The binder covers a mixed surface on its target, an MmcQ/YjbR family DNA-binding protein from the Terrabacteria group. An exposed strand edge runs through the site, with hydrophobic and aromatic side chains beside it and arginine-rich loops around it.

Target sequence: MGVTIDDARAIAATLPRSYEALVRDEVKFRVGQIVYAAFSRDETIMGFGFPREERDALVASDPDKFLMPRPSDIRYRWVCVRLDAIDVDELRELLVDAWRMCVPKKVAAAAESASHGSRRRTRPGGRVDGRGINAETGSTPGHPTRAPRGP

The starting design is a 70-residue minibinder: SIEELGRELLRLLKENDDEALEEAKRIAQEILRLMNGGSSSREYEFPIEDSSVYVEFDENDRVKDLFIYQ

Here is the predicted structure of the unmutated complex.
């Protein structure tokens, strides 16, 4: 089973300056006035900020999972993914990368330092993640979540 | 012109700070006034450059939200 919008909300809650807005029954994740992630009304598709130069390669790498945006959105730095086709580790990478594109570099660096330096293996009260180690490895191995740009 | 106001609105939203946002709200309100010979749309999209500025208005024709995509 893939991921849900609630999984995305949990990740977004860890991102500085990120907040949720609702526009005509569609959930958006924003920093200030900039939308970095958006969900279809049925919550099966997530659109997210992604470099246009790498978008064609991403979609080609797995066209059952990644989708070109609507024609009206082609001009944006934007791409879509089926939520049922990814796991939480990939969802986190996509959301964090999209968020990084819309915050000042100082904010991103400070957040990554604070998360890394204050990361505790303890999830004592919540579900036993059991995979806290896996979560750490999931965020670092294969640092490029996108295929390298072609020629 | 509405086009000039839309371009300024985009510029201000890209600055993404409190003073720019307040000025952006004033501009969006002016755009509504200039368009409003009877238009009742609560949502408006200004295509500008490689982006669009989206404006939502409440039932009192006051700016409810302003946003752009990446």
């Amino acid at each position: 089973m893939g991921v849900t919008i609630d999984d995305a909300r949990a990740i977004a809650a860890t991102l500085p300056r990120s907040y949720e807005a609702l526009v005509r029954d569609e959930v958006k994740f924003r920093v200030g006035q900039i939308v970095y992630a958006a969900f279809s009304r049925d919550e099966t598709i997530m659109g997210f900020g992604f470099p246009r130069e790498e978008r064609d390669a991403l979609v080609a790498s797995d066209p059952d999972k990644f989708l070109m945006p609507r024609p009206s959105d082609i001009r944006y730095r934007w791409v879509c993914v089926r939520l049922d086709a990814i796991d939480v580790d990939e969802l986190r990478e996509l959301l964090v990368d999209a968020w990084r594109m819309c915050v000042p570099k100082k904010v991103a660096a400070a957040a990554e330092s604070a998360s890394h330096g204050s990361r505790r293996r303890t999830r004592p009260g919540g579900r036993v993640d059991g995979r806290g180690i896996n979560a750490e490895t999931g965020s670092t191995p294969g640092h490029p979540t996108r295929a390298p740009r072609g020629p | 012109s509405i086009e000039e106001l839309g371009r300024e609105l985009l510029r201000l939203l890209k600055e993404n700070d409190d003073e720019a946002l307040e000025e952006a709200k004033r501009i969006a309100q002016e755009i509504l006034r200039l368009m409003n010979g009877g238009s009742s749309s609560r949502e408006y999209e200004f295509p500008i450059e490689d982006s669009s500025v989206y404006v939502e208005f409440d039932e009192n024709d006051r700016v409810k939200d302003l946003f752009i995509y990446q």

Every structure and outcome here is computed, so changes in binding reflect a model's judgment of the interface and not a lab measurement. Each candidate makes one or two replacements in the working design, the best one so far.

## Candidate 1: D50G+L66I

The binder's loop residue D50 only grazes target R52, R75 and Y76, while L66, on its third strand, makes a backbone hydrogen bond to target R30. With glycine and isoleucine in their places, predicted binding is essentially unchanged, and the working design stays. G50 is just as peripheral, and the I66 backbone bonds to target Q33 instead. Neither original side chain seems to contribute much at this stage.

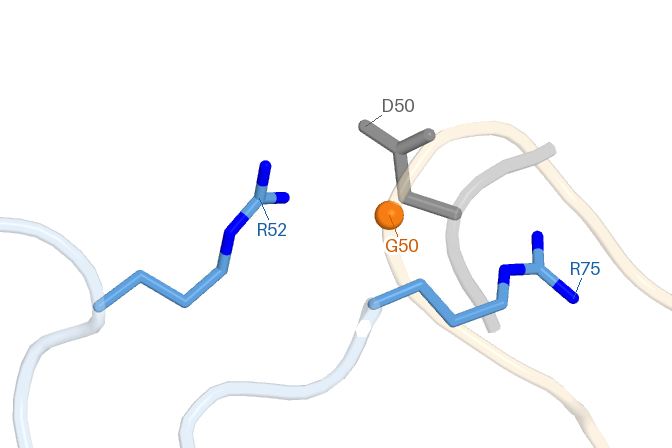
D50G near target R52 and R75, with the old side chain in gray, the new in orange and target residues in blue. Dashes in these pictures mark polar contacts in a single prediction; the discussion ignores those that don't recur across predictions.

## Candidate 2: I68G

On the binder's third strand, I68 pairs backbone to backbone with target Q33 and V35 and rests against I34. The glycine version is predicted to bind worse and is dropped. The model cannot place it reliably. Glycine can still form backbone bonds, so lost packing and a floppier strand are the likely causes.

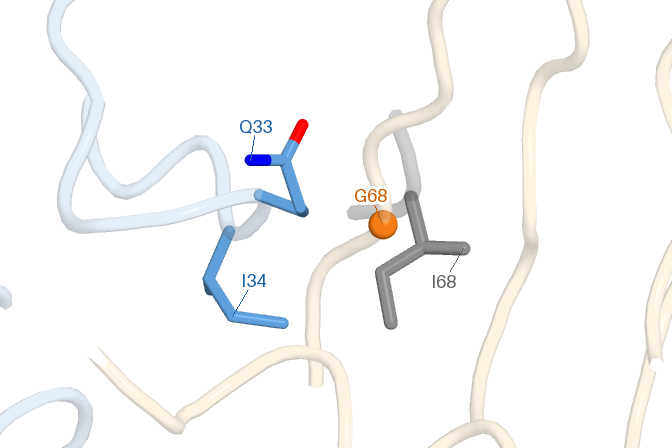
I68G beside target Q33 and I34.

## Candidate 3: Y54H+F67E

Y54, on the binder's second strand, hydrogen-bonds to target Y76, and F67, on the third, lies against target V23, R30 and V35. Predicted affinity rises, and this becomes the working design.

E67 still touches target R30 and V35 and adds a salt bridge to R30, while H54 has no stable partner. As the binder shifts, its D50 meets target R52, its Q70 bonds to the backbone of target M101, and its S52 loses a hydrogen bond to target Y76. An acid beside an arginine is a plausible explanation, but neither replacement is tested alone.

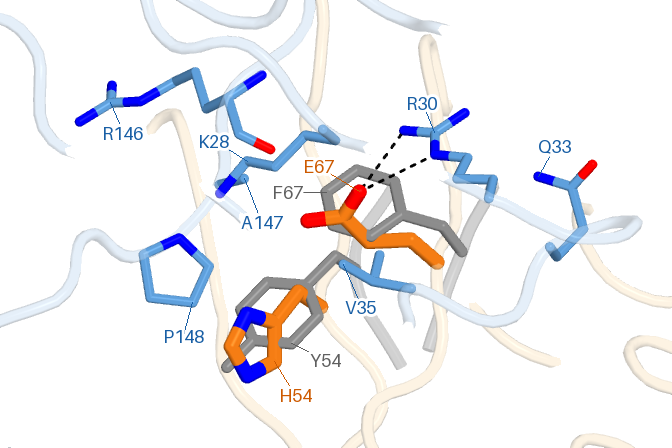
Y54H+F67E, with target residues including K28, R30, Q33 and V35.

## Candidate 4: L21Q

L21, in the binder's second helix, leans on target Q33. With glutamine there, predicted binding is weaker, so leucine stays. Q21 touches the same residue in a shifted pose, and the contacts alone do not explain the loss. A nonpolar side chain may simply fit this spot better.

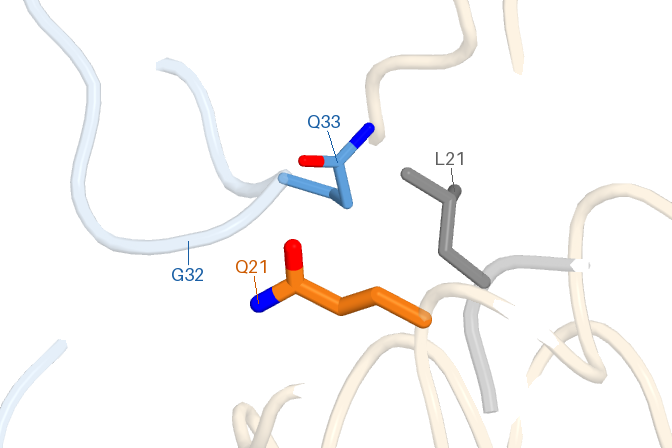
L21Q next to target G32 and Q33.

## Candidate 5: L21A+Y69N

Here L21, which touches target Q33, changes along with Y69, a third-strand residue that hydrogen-bonds to target K28 and nestles among V35, Y76 and W78. The result is expected to be a much weaker binder and is set aside. No dependable bound arrangement emerges. Both replacements remove packing surface, probably the trouble, though their shares cannot be separated.

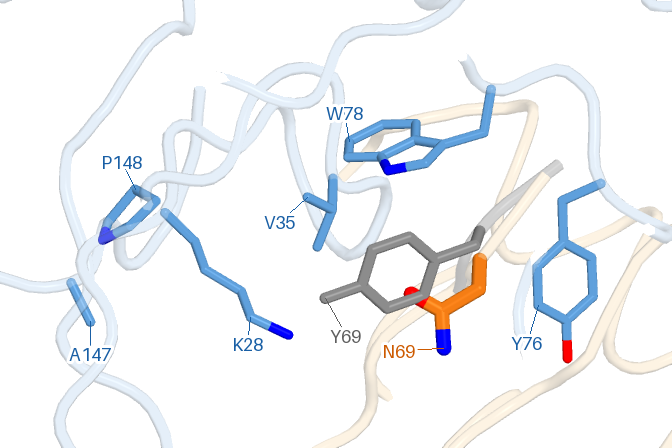
Y69N among target K28, V35, Y76 and W78.

## Candidate 6: Y69W

Tryptophan puts a larger ring where the binder's Y69 meets target K28, V35, Y76 and W78. Predicted affinity falls, and tyrosine is retained.

W69 keeps the hydrophobic contacts but lacks the hydrogen bond to target K28. Elsewhere, binder E45 and S52 gain bonds to target Y76, while links to target R52 and M101 disappear, as does the backbone bond from binder L66 to target Q33. The site appears to prefer tyrosine's size and hydroxyl.

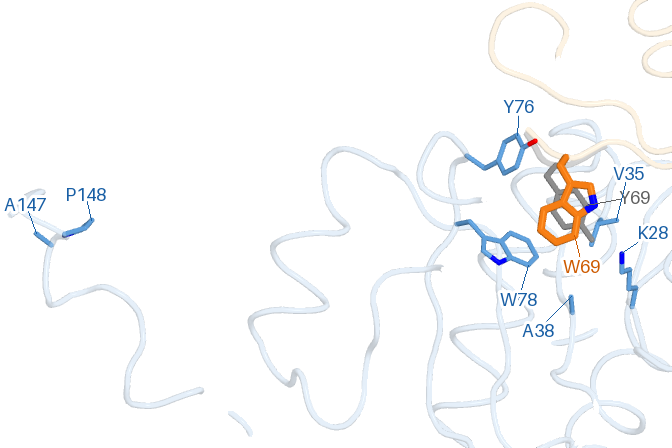
Y69W with target K28, V35, Y76 and W78 around it.

## Candidate 7: Y69R+Q70R

Arginines replace both Y69, seated against target V35, Y76 and W78, and the binder's terminal Q70, which touches target I34 and bonds to the backbones of R77 and M101. This candidate is predicted to bind far worse and is discarded. The model finds no convincing placement. Losing the ring could be responsible, as could adding positive charge near target K28 and R77.

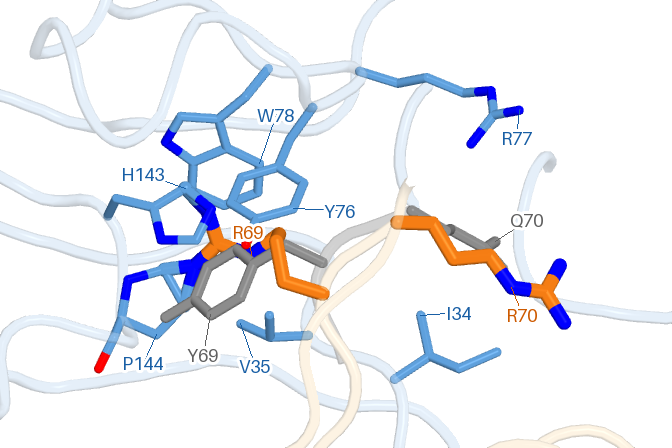
Y69R+Q70R near target I34, V35, Y76, R77 and W78.

## Candidate 8: E56D+I68W

E56, on the binder's second strand, has no lasting contact with the target, whereas I68 pairs with target Q33 and V35 and touches I34. Predicted binding is weaker, and neither replacement is kept.

D56 forms a salt bridge with target R24, and W68 preserves the strand pairing while also pressing on target Q33. However, the binder moves, separating its P47 from target R75 and its D50 from target R52. The bulky tryptophan may cause that movement, although it is not tested alone.

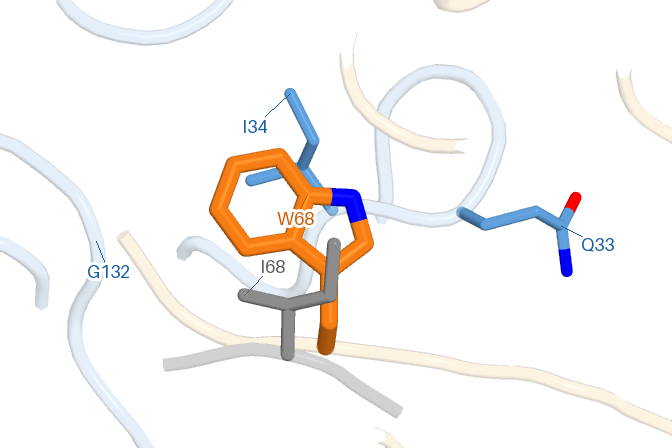
I68W alongside target Q33 and I34.

## Candidate 9: N16Y

N16 sits in a binder loop, in contact with target G32. Tyrosine makes predicted binding much stronger and joins the working design. The pose adjusts, and Y16 lies against target R17, V31 and G32. Its ring probably covers surface that the short asparagine cannot reach, and both valine and the long arginine side chain make good neighbours for an aromatic group.

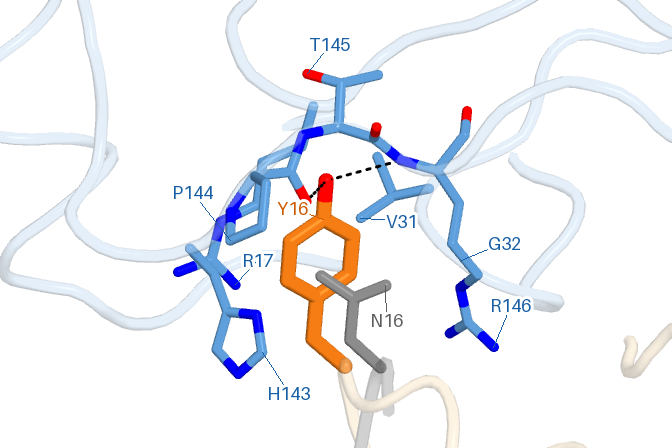
N16Y beside target R17, V31 and G32.

## Candidate 10: Y16N+Y69E

Two binder tyrosines change: Y16, against target R17, V31 and G32, and Y69, against target K28, V35, Y76 and W78. Predicted affinity falls sharply, so both tyrosines stay. The binder has no trustworthy modelled position. Reversing N16Y presumably costs a lot by itself, and a charged glutamate is unlikely to suit the hydrophobic surroundings of position 69.

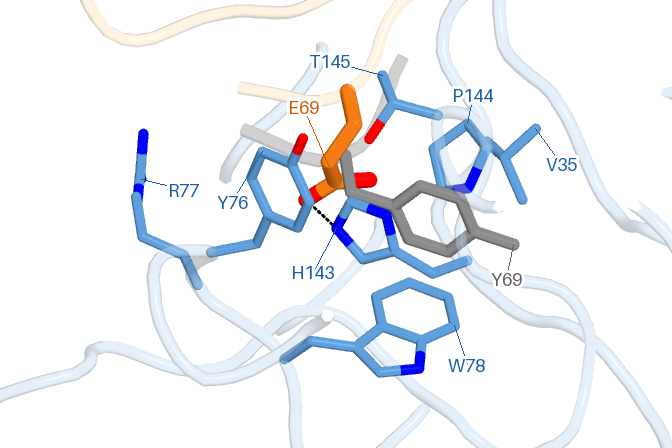
Y69E near target V35, Y76, R77 and W78.

## Candidate 11: Y16N+L21D

Asparagine again replaces the ring that covers target R17, V31 and G32, while aspartate replaces L21 next to target Q33. The pair is expected to give a far weaker binder and is not carried forward. In the shifted complex, N16 only brushes target G32, and D21 hydrogen-bonds to target Q33. That bond apparently cannot make up for the lost packing, though the effect of L21D alone is unknown.

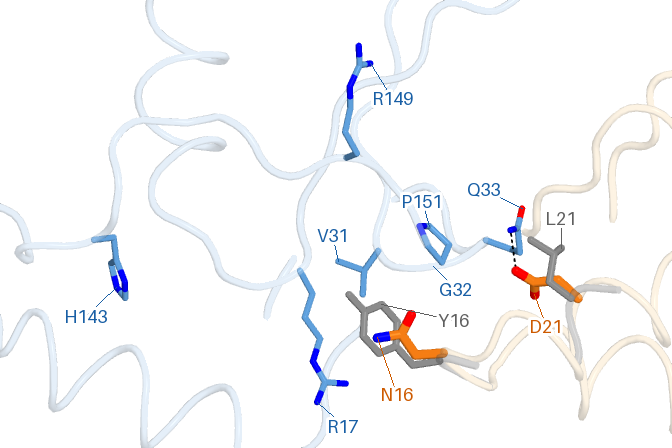
Y16N+L21D with target R17, V31, G32 and Q33.

## Candidate 12: I48V

I48, on the binder's first strand, makes only glancing contact with target R75. Trimmed to valine, the design is predicted to bind better and becomes the working design. V48 is equally marginal, the pose shifts, and binder I68 stops leaning on target Q33. These contacts do not explain the gain.

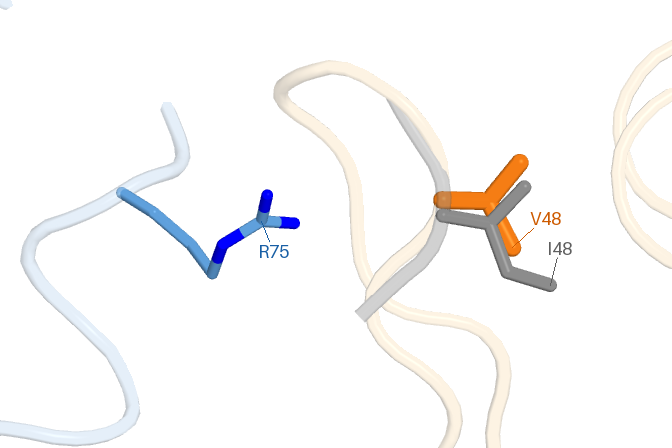
I48V near target R75.

## Candidate 13: Y16W+Q70H

The binder's Y16 covers target R17, V31 and G32, and its Q70 touches target I34 while hydrogen-bonding to R77 and M101. With both replaced, predicted binding is far weaker, and the working design stands.

W16 trades target G32 for P104, and H70 keeps only the contact with target I34. The binder also shifts, losing contacts from its P47, D50 and S51 to target R75 and R52. An oversized ring at 16 or the missing terminal bonds could each be the cause.

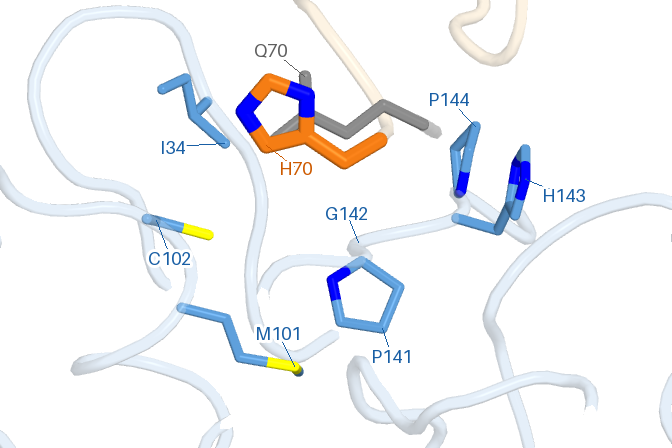
Q70H with target residues including I34, M101 and C102.

## Candidate 14: V55I+Q70T

V55, on the binder's second strand, has no regular target partner, while Q70 engages target I34, R77 and M101. Predicted affinity rises, and both replacements are carried forward.

I55 still makes no consistent contact. In the adjusted pose, T70 gives up target I34 and M101 and hydrogen-bonds to R77 through both backbone and side chain. Threonine's short hydroxyl side chain may suit that arginine, or isoleucine may firm up the binder's fold, and this pair cannot tell us which.

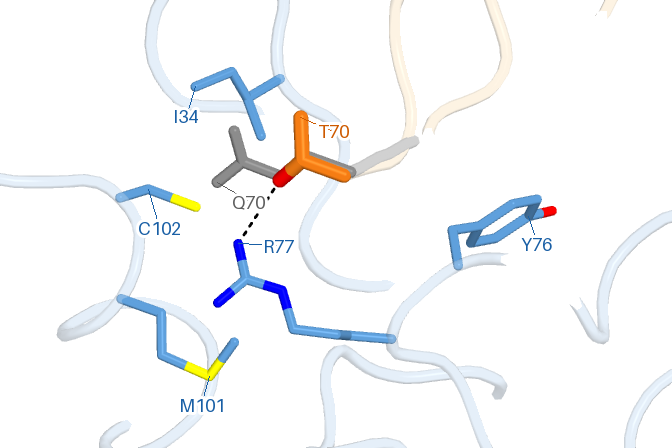
Q70T near target I34, Y76, R77 and M101.

## Candidate 15: Y16F

Phenylalanine removes just the hydroxyl from binder Y16, which now touches target R17, G32 and P141. This version is predicted to bind worse, so tyrosine remains. The pose changes, and F16 keeps target G32 but leaves R17 and P141 for V31, I34 and P104. The hydroxyl may help position the ring, although no hydrogen bond from it is seen.

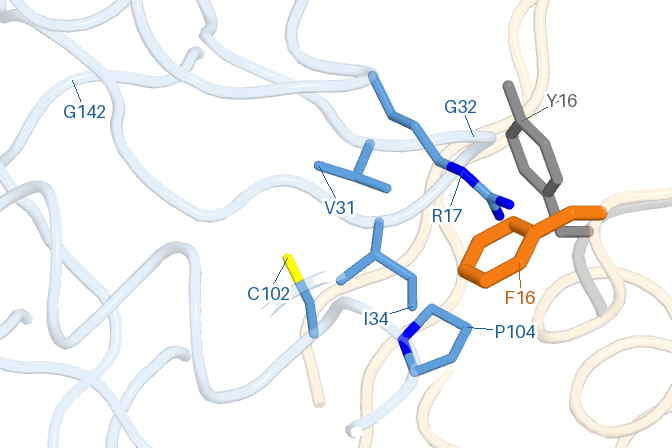
Y16F among target R17, V31, G32, I34 and P104.

## Candidate 16: E22P

E22 lies in the binder's second helix and makes no sustained contact with the target. Predicted affinity falls steeply with proline, which is rejected. P22 has no stable contact either, yet the pose moves. Proline lacks the backbone hydrogen that helices use for bonding, so it probably distorts the helix carrying neighbouring L21.

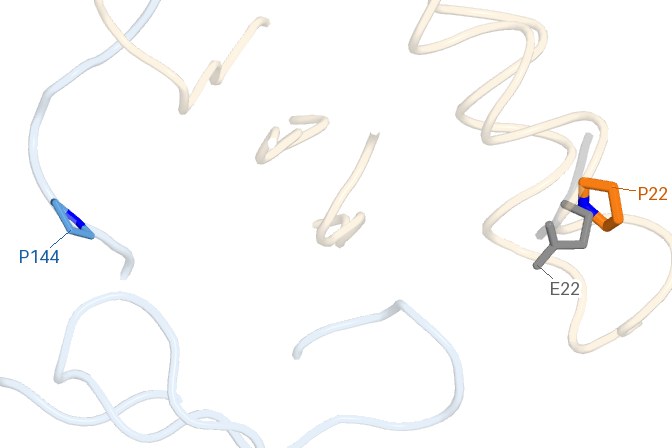
E22P with target P144.

## What this target wants

The best design is candidate 14, which carries N16Y+I48V+Y54H+V55I+F67E+Q70T. It is predicted to bind far better than the starting design, and its interface is modelled with confidence.

Final sequence: SIEELGRELLRLLKEYDDEALEEAKRIAQEILRLMNGGSSSREYEFPVEDSSVHIEFDENDRVKDLEIYT

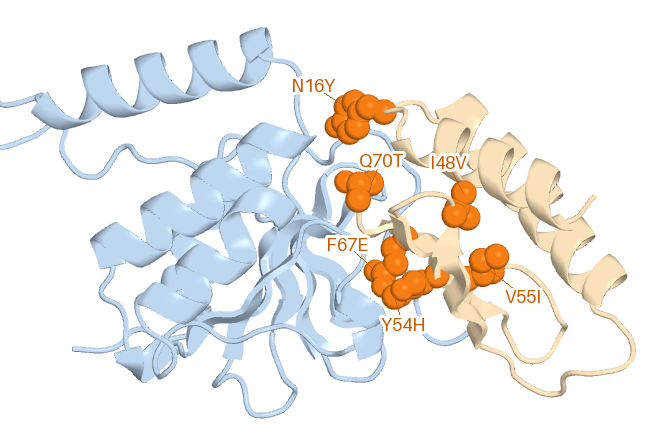
The whole final complex, with the target in pale blue, the binder in pale orange and side chains that differ from the start as orange spheres.

The predictions favor a binder strand that pairs with the target backbone at Q33 and V35. On that strand, they prefer isoleucine at 68, against target I34, and tyrosine at 69, bonded to target K28 and tucked among V35, Y76 and W78. Away from it, tyrosine at binder position 16 gives the clearest single gain, and leucine is the best residue tried at 21, beside target Q33.

Around this core, acidic side chains complement the target's positive charges. In the final model, binder E67 and D65 meet target R30, with E67 also reaching target K28, while binder E43 and E56 meet target R24 and binder D50 meets target R52. A small hydrogen-bonding residue at binder position 70 fits beside target R77, though T70 and E67 each arrive with a second replacement and cannot take sole credit.

The predictions argue against glycine at binder position 68, proline in the second helix, and exchanging either key tyrosine, even for another aromatic residue. Tryptophan at 68 and arginines at the binder's tail also look unfavorable, on the less direct evidence of paired replacements.